Computational notebook: nanobody substitutions against a DUF1433 domain protein

The target is a DUF1433 domain-containing protein from Listeria booriae, and the sequence used may be one domain of it.

Target: MHNKNVEEEAYWDKQKERITLFLKYNYEGVDKITFEDTYKLPTGTVGIDGYVNDDKELDFSADIDSGMNFEAGGSTSAKLADMSKKEYRVKKKTVSDILKENNSINN

The site consists of two helical stretches, target residues Asp13 to Tyr25 and Ile98 to Ile105, with nearby loop residues such as Asp31, Lys32 and Asn103. It is strongly charged: Asp13 and Glu17 sit among Lys14, Arg18 and Lys24, while Leu21, Tyr25, Ile98 and Leu99 offer greasier surface. The binder is a nanobody, numbered sequentially along its chain.

Starting nanobody: QVQLVESGGGLVQAEGSLRLSCLVSGDIDSDYSLGWYRQAPGKQREFVARIFVGDITDYADSVRGRFTISKDNSKKTLYLQMGSLQPEDTAVYYCRLLQRTIYWGQGTQVTVSS

Computed backbone of the complex, before any changes:
């Protein structure tokens, strides 16, 4: 077992889960997410590209600030942006806000 | 400390159904996910399904439409309803909690005979 490889895999597993939640919460009709390449920018920002619903025109880049977990950064294609839920067309809900609001809701 | 205990595995004929349960105990952060993974003999452990807060779900392509993940917060139990089972679904199924660290259950064997 590779200790560093396991820790890096856990890191990206968590970011992919956070990106999945973000996309499914903020957009209509997101069923399947396919993750592609990771990248690192000169600023120290890291991220991962992908697309949804087996449609490479519904693509995204998810940016993660150095030392942070994914929240809402990055970009989407115009086609994916058109799938934004009405209430989130101008401002997307961050992963932290999604978790806080849903964990704090009394039933 | 977190503990995960799976149950509900067994032998079932092809096209049959099973429901797996995972009892979760211990301290759980607000930033977590619960899911099912499986490992067939000679294969790597693979993702099956996960569930987020707000009952948002995500499935591996191979089980989409056949399996349903759910949870009962009052019973602290995660479920996997498996339908239309095929021999290739034969594996040890693991419950996983991902928060700051990864926690795994002991696994429960599912065997689908042709």
């Amino acid at each position: 077992m590779h200790n560093k490889n396991v820790e890096e895999e856990a890191y990206w597993d968590k970011q992919k889960e956070r990106i999945t939640l973000f996309l499914k919460y903020n957009y209509e009709g997101v069923d399947k997410i396919t993750f592609e390449d990771t990248y690192k920018l000169p600023t120290g920002t890291v991220g991962i590209d992908g697309y949804v619903n087996d449609d490479k025109e519904l693509d995204f880049s998810a940016d993660i600030d150095s030392g942070m977990n994914f929240e809402a950064g990055g970009s989407t294609s115009a086609k994916l942006a058109d799938m934004s839920k009405k209430e989130y067309r101008v401002k997307k809900k961050t992963v932290s806000d999604i978790l806080k609001e849903n964990n704090s809701i009394n039933n | 400390q977190v503990q995960l205990v799976e149950s509900g595995g067994g032998l079932v004929q092809a096209e049959g159904s099973l429901r797996l349960s995972c009892l979760v105990s211990g301290d759980i952060d607000s930033d977590y996910s619960l899911g099912w993974y499986r490992q067939a003999p000679g294969k790597q452990r693979e993702f099956v399904a996960r569930i987020f807060v707000g009952d948002i779900t995500d499935y591996a392509d191979s089980v989409r439409g056949r399996f349903t993940i759910s949870k009962d917060n009052s019973k602290k139990t995660l479920y996997l309803q498996m339908g239309s089972l095929q021999p290739e679904d034969t594996a040890v199924y693991y419950c996983r909690l991902l928060q700051r660290t990864i926690y795994w259950g002991q696994g429960t064997q599912v065997t689908v005979s042709s």

All structures and outcomes here are computed, not measured. In the starting model, binder Asp31 (CDR1) forms salt bridges with target Lys14 and Arg18. Binder Arg50 (CDR2) pairs with Glu17, and binder Arg96 (CDR3) with Asp13 and Glu17. Phe52, Val53 and Ile56 of CDR2 supply most of the nonpolar contact. Each candidate below is compared with the current template, which is the best design so far.

1. In silico, Leu98Pro should not alter affinity for the target, and the template stays. Leu98, in CDR3, rests against target Lys14; Pro98 makes only slight contact with Glu17. Binder Tyr32 gains contact with Leu99, while Asp31 loses its contact there and Ile56 loses Leu21. The small CDR3 contact may simply have contributed little, so its loss costs little.

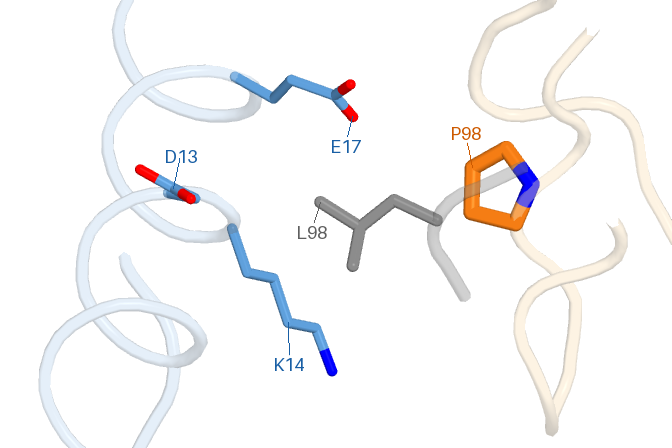
Close-up of Leu98Pro, with the old side chain in gray, the new one in orange and target residues Asp13, Lys14 and Glu17 in blue. Only one of the repeated predictions is pictured each time, with dashes for its possible hydrogen bonds; a bond that most other predictions lack is treated as absent in the text.

2. The Asp58Val substitution is predicted to reduce affinity for the target by a large margin, so the template is kept. Asp58, in CDR2, lies against target Thr20 and Lys24. With Val58 the model finds no placement it can trust, so no new contacts can be read. A likely factor is the loss of a negative charge beside the positive Lys24.

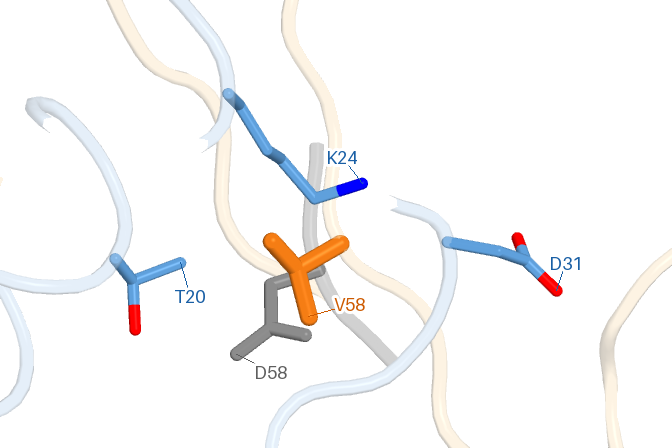
Close-up of Asp58Val with target residues Thr20, Lys24 and Asp31.

3. Relative to the running best, Ser33His + Gln99Glu is predicted to make the interaction with the target weaker, and the template is unchanged. In CDR1, His33 keeps the hydrogen bond of Ser33 to target Glu17 and adds packing against it. In CDR3, Glu99 keeps the backbone hydrogen bond of Gln99 to Lys14. Elsewhere, Ile56 loses Leu21. The contacts at the two changed positions do not explain the decline, and the pair cannot be separated.

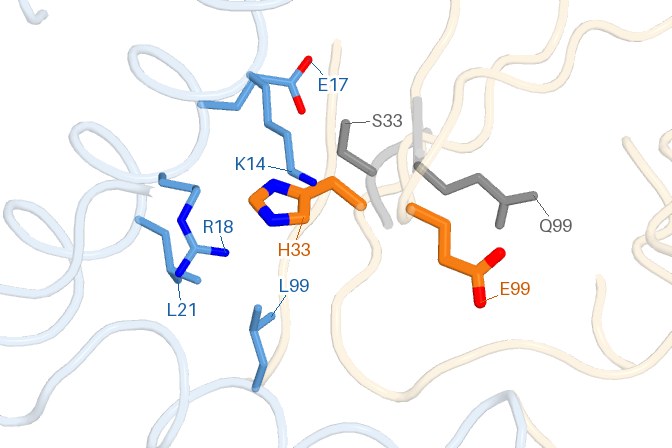
Close-up of Ser33His + Gln99Glu with target residues Lys14, Glu17, Arg18, Leu21 and Leu99.

4. From what the model says, Arg50Trp likely diminishes binding, and the template carries on as before. Arg50, in CDR2, both packs on target Glu17 and forms a salt bridge with it. Trp50 still packs on Glu17 and reaches Thr20, but the salt bridge is gone, and Val53 loses its contact with Leu99. Tryptophan is large but uncharged, so its added surface probably does not repay the lost charge pairing.

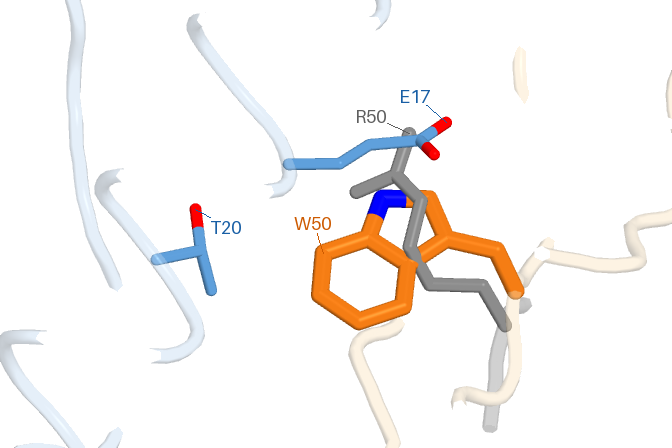
Close-up of Arg50Trp with target residues Glu17 and Thr20.

5. With Gly54Arg + Leu98Glu installed, the binder is predicted to prove a far inferior binder, and the template is retained. Gly54, in CDR2, only grazes target Asn102, and Leu98, in CDR3, packs on Lys14. The model gives no reliable arrangement for the double variant, so neither new side chain has contacts to interpret. One possible factor is Glu98's negative charge near Asp13 and Glu17, but the two substitutions arrive together and the blame cannot be divided.

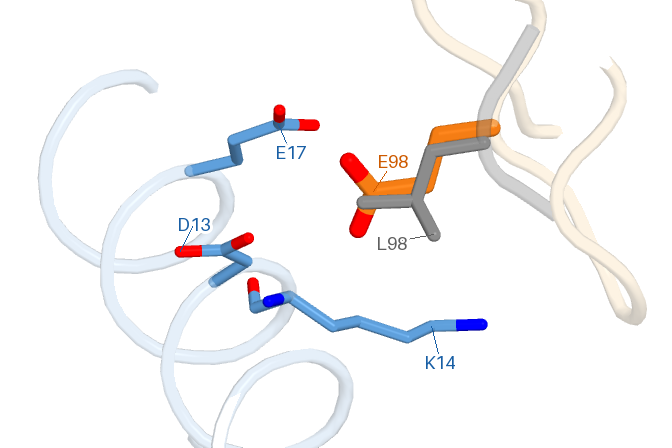
Close-up of Leu98Glu, laid onto the template's pose, with target residues Asp13, Lys14 and Glu17.

6. In silico, Asp58Gln should lower affinity for the target, and the template does not change. Gln58 keeps only slight contact with target Thr20 and Lys24, where Asp58 packs on both. The neighboring Thr57 loses its backbone hydrogen bond to Lys24, although Asp31 gains a backbone hydrogen bond to Lys14. Glutamine is polar but neutral, which again suggests that the negative charge matters here.

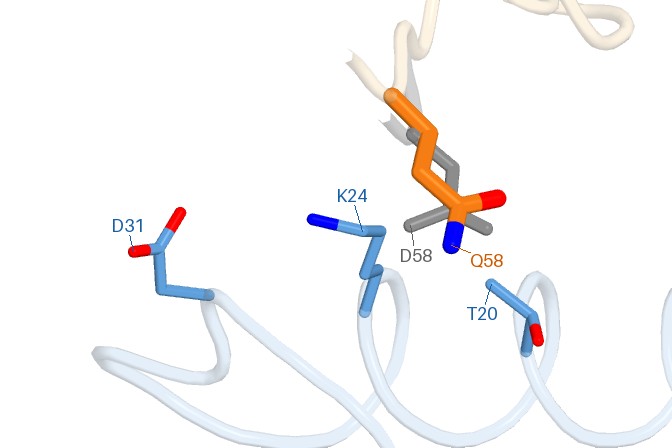
Close-up of Asp58Gln with target residues Thr20, Lys24 and Asp31.

7. The Asp58Tyr substitution is predicted to reduce affinity for the target, and by a wide margin; the template remains in place. It replaces the small acid facing Thr20 and Lys24 with a bulky aromatic ring. The model cannot position the complex dependably, leaving no contacts for Tyr58. Loss of the charge opposite Lys24 is a plausible cause, and the added size may also hurt.

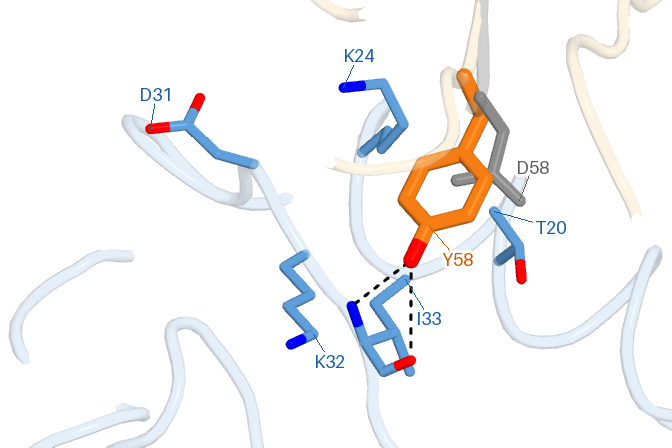
Close-up of Asp58Tyr with target residues Thr20, Lys24, Asp31, Lys32 and Ile33.

8. Relative to the running best, Ser30Arg + Asp58Ile is predicted to make the interaction with the target much weaker, and the template stands. Ser30, in CDR1, has only a slight contact with target Leu99, whereas Asp58 packs on Thr20 and Lys24. No trustworthy pose emerges for the pair. Ile58 removes the same negative charge as the earlier substitutions at this position, but the share owed to Arg30 remains unknown.

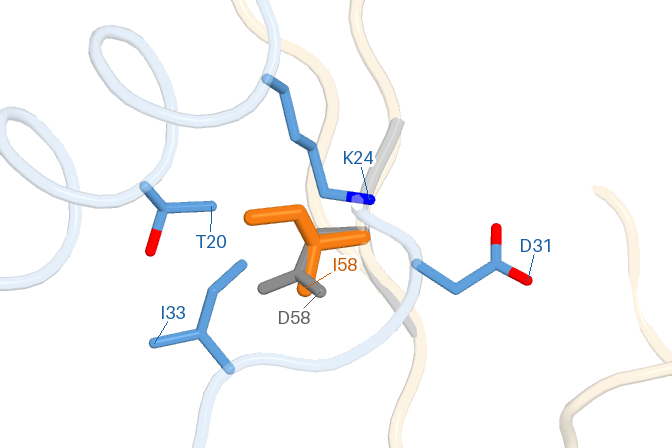
Close-up of Asp58Ile, laid onto the template's pose, with target residues Thr20, Lys24, Asp31 and Ile33.

9. From what the model says, Ser30Asp likely enhances binding, and this candidate becomes the template. Ser30 has only a marginal contact with target Leu99, while Asp30 forms a hydrogen bond to Asn106. A charged, strongly polar side chain probably suits this asparagine-rich edge better than the small serine does.

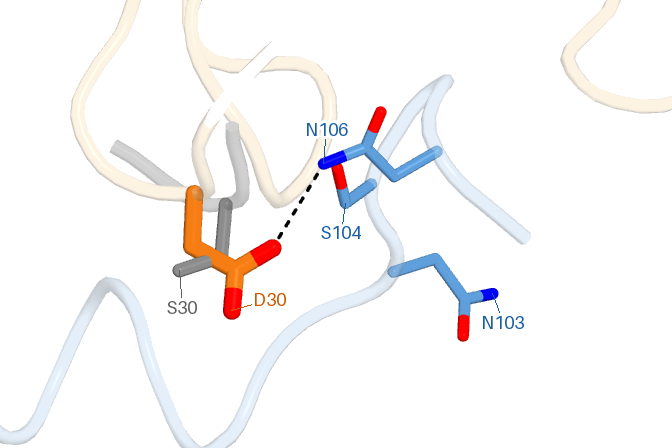
Close-up of Ser30Asp with target residues Asn103, Ser104 and Asn106.

10. With Leu98Arg installed, the binder is predicted to prove a superior binder, and it becomes the new template. In the preceding template, Leu98 packs on target Asp13 and Lys14. Arg98 packs on Lys14 and Glu17 and forms a salt bridge with Glu17. There are costs: its positive charge sits close to that of Lys14, and within the binder Arg64 loses its salt bridge with Asp31. The new pairing with Glu17 probably outweighs them.

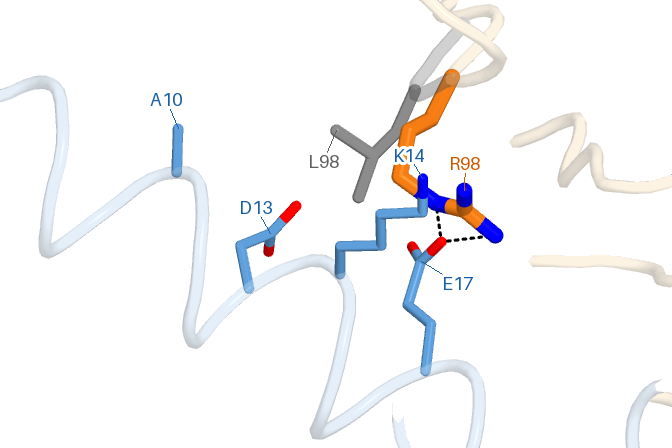
Close-up of Leu98Arg with target residues Ala10, Asp13, Lys14 and Glu17.

11. In silico, Tyr32Leu + Phe52Leu should not alter affinity for the target, and the template is kept. In CDR1, Leu32 packs on target Glu17, where Tyr32 only grazes Ile105. In CDR2, Leu52 keeps Thr20 and Leu21 but gives up Phe52's contact with Glu17. Val53 gains Leu21 and Arg98 gains a salt bridge with Asp13, while Asp31 loses Arg18 and Leu99, and Ile56 loses Leu21. These gains and losses may roughly cancel.

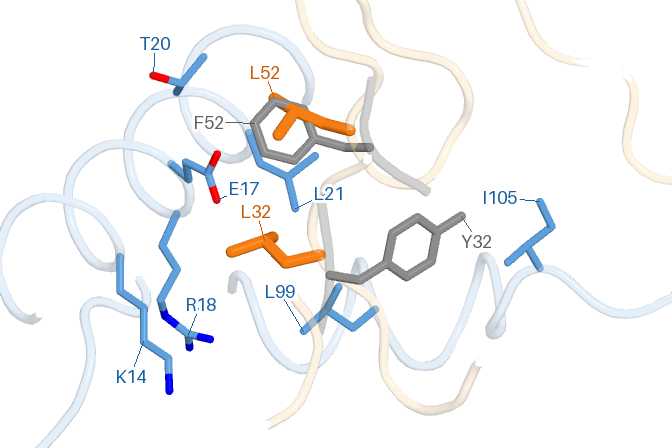
Close-up of Tyr32Leu + Phe52Leu with target residues Lys14, Glu17, Arg18, Thr20, Leu21, Leu99 and Ile105.

12. The Tyr32Trp + Gly54Ala substitution is predicted to enhance affinity for the target, and both changes enter the template. Trp32 has only a slight contact, now with target Asn103 instead of Ile105. Ala54 packs on Tyr25 and Asn102, where Gly54 merely grazes Asn102. Val53 gains Leu21, and the internal Arg64 salt bridge with Asp31 returns. Alanine's extra methyl group may help, but the two changes are never tested apart from each other.

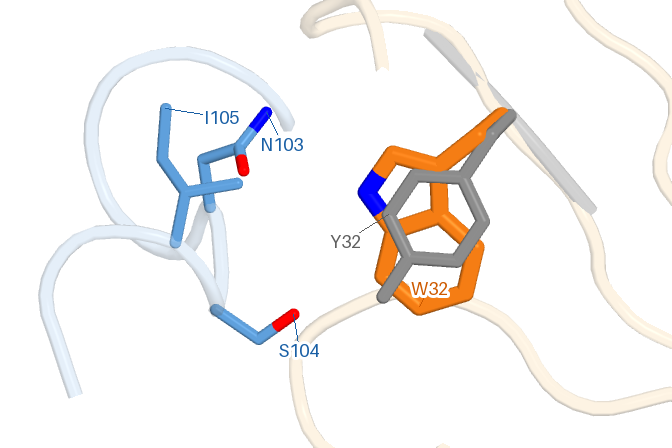
Close-up of Tyr32Trp with target residues Asn103, Ser104 and Ile105.

13. Relative to the running best, Arg98Leu is predicted to make the interaction with the target weaker, so the template keeps Arg98. Leu98 packs on Asp13, Lys14 and Glu17, and Asp31 and Gln99 each gain a backbone hydrogen bond to Lys14. The salt bridge with Glu17, however, is lost. As in candidate 10, charge pairing appears to be worth more here than nonpolar contact.

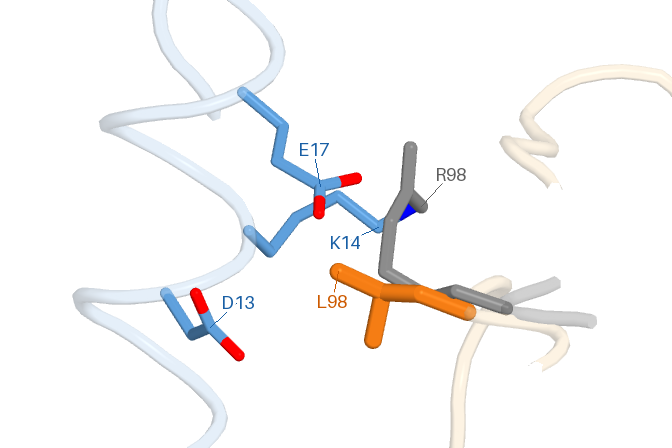
Close-up of Arg98Leu with target residues Asp13, Lys14 and Glu17.

14. From what the model says, Asp31Gln + Arg96Pro likely diminishes binding, and severely; the template is unaltered. Asp31 pairs with target Lys14 and Arg18 and packs on Leu99, while Arg96 pairs with Asp13 and Glu17. The double variant has no pose worth reading. Both substitutions remove a charge that faces opposite charges, which probably explains the drop, but their separate shares are unknown.

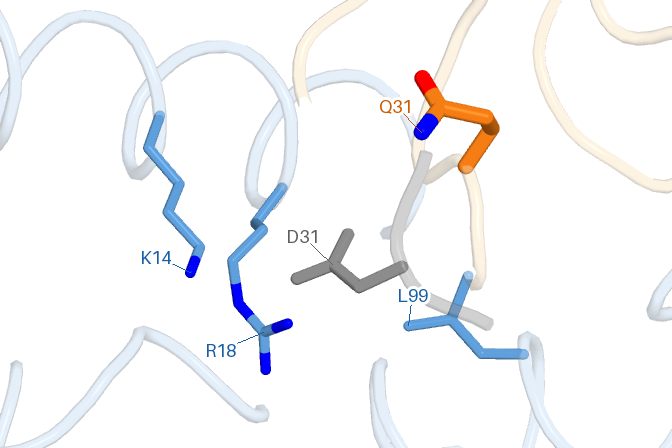
Close-up of Asp31Gln, laid onto the template's pose, with target residues Lys14, Arg18 and Leu99.

15. With Arg98Pro installed, the binder is predicted to prove a greatly inferior binder, and the template holds. Pro98 makes only faint contact with target Glu17, in place of Arg98's packing and salt bridge. Trp32 gains Glu17, Arg18 and Leu21, but Asp31 loses Lys14, Arg18 and Leu99. Proline cannot replace the lost charge, and the loss of Asp31's pairings probably adds to the damage.

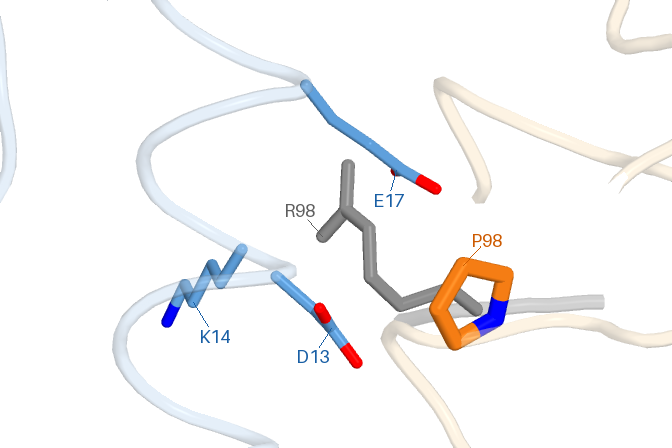
Close-up of Arg98Pro with target residues Asp13, Lys14 and Glu17.

16. In silico, Ala54Phe should not alter affinity for the target, and the template stays as it is. Phe54 touches Tyr25, Ile98, Glu101, Asn102 and Ile105, far more than Ala54's Tyr25 and Asn102. Meanwhile Asp30 loses its backbone hydrogen bond to Asn103. That loss may offset some of the gain, though the contacts do not fully account for the even result.

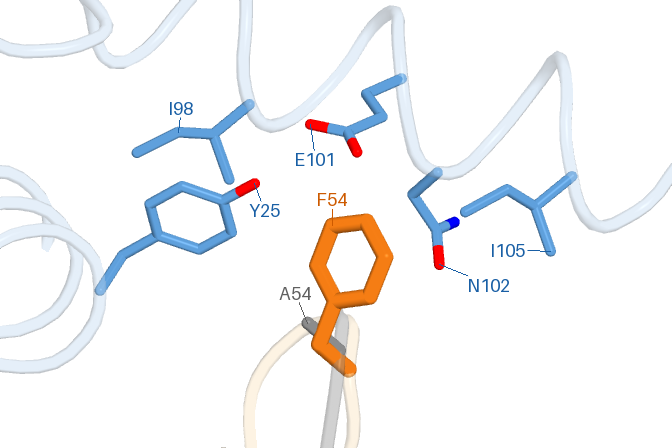
Close-up of Ala54Phe with target residues Tyr25, Ile98, Glu101, Asn102 and Ile105.

17. The Asp31Tyr substitution is predicted to reduce affinity for the target, and the template is not replaced. The binder shifts on the surface. Tyr31 makes a backbone hydrogen bond to Asn103 but has none of Asp31's salt bridges with Lys14 and Arg18. Trp32 gains Arg18 and Leu99, and Arg98 gains Asp13, while Val53 and Ile56 both lose Leu21. Neutral tyrosine probably cannot make up for the missing negative charge.

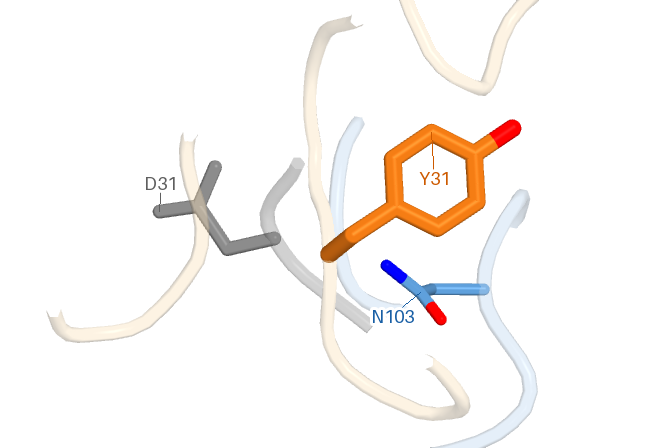
Close-up of Asp31Tyr, with the template binder laid onto the new pose, and target residue Asn103.

18. Relative to the running best, Asp58Leu is predicted to make the interaction with the target far weaker, and the template is retained. In this template Asp58 packs on Thr20 and Lys24 and also forms a salt bridge with Lys24. Leu58 yields no dependable pose. Leucine offers no charge for Lys24, in keeping with the other substitutions tried at this position.

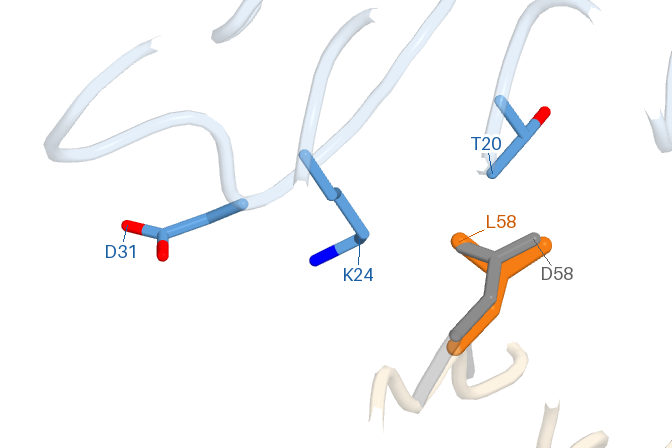
Close-up of Asp58Leu with target residues Thr20, Lys24 and Asp31.

The best design is therefore the template from candidate 12, carrying Ser30Asp, Tyr32Trp, Gly54Ala and Leu98Arg. It is predicted to bind far better than the starting nanobody.

Final nanobody: QVQLVESGGGLVQAEGSLRLSCLVSGDIDDDWSLGWYRQAPGKQREFVARIFVADITDYADSVRGRFTISKDNSKKTLYLQMGSLQPEDTAVYYCRLRQRTIYWGQGTQVTVSS

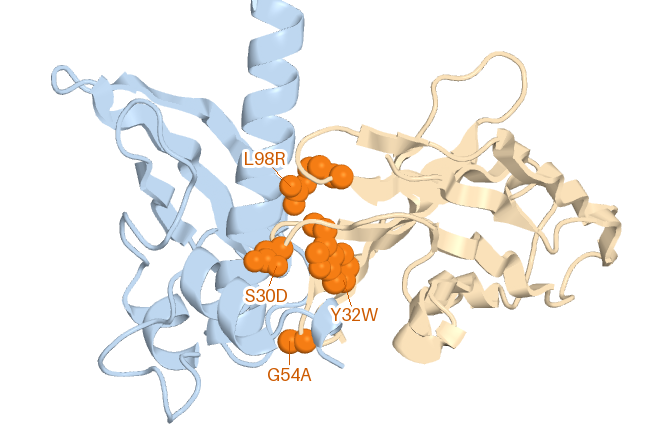
The whole final complex, with the target in pale blue, the binder in pale orange and the side chains that differ from the start as orange spheres.

What the predictions favor for this target is a binder whose charges complement the site. Binder position 58 calls most clearly for aspartate beside target Lys24: valine, glutamine, tyrosine and leucine each fare worse alone, as does isoleucine alongside Ser30Arg. Position 31 also favors aspartate, facing Lys14 and Arg18; tyrosine is worse alone, and glutamine was tried only with Arg96Pro. Position 50 favors arginine for Glu17 over tryptophan.

At position 98, arginine is preferred in the improved template, where leucine is worse and proline much worse. Leucine and proline rank alike in the starting design, so the advantage comes from arginine's charge more than from any nonpolar contact. Position 30 favors aspartate over serine near the target's asparagines.

The greasy CDR2 patch tolerates some variation. At position 54, alanine came in with Trp32, so its own value is uncertain, and phenylalanine adds contact without predicted benefit. Leucine at 52 was neutral only together with Leu32. Arg96, Ile56 and Asp61 make contacts worth keeping in the model, but none was tested alone. Above all, the predictions advise against trading a paired charge for a neutral side chain, however much surface the replacement covers.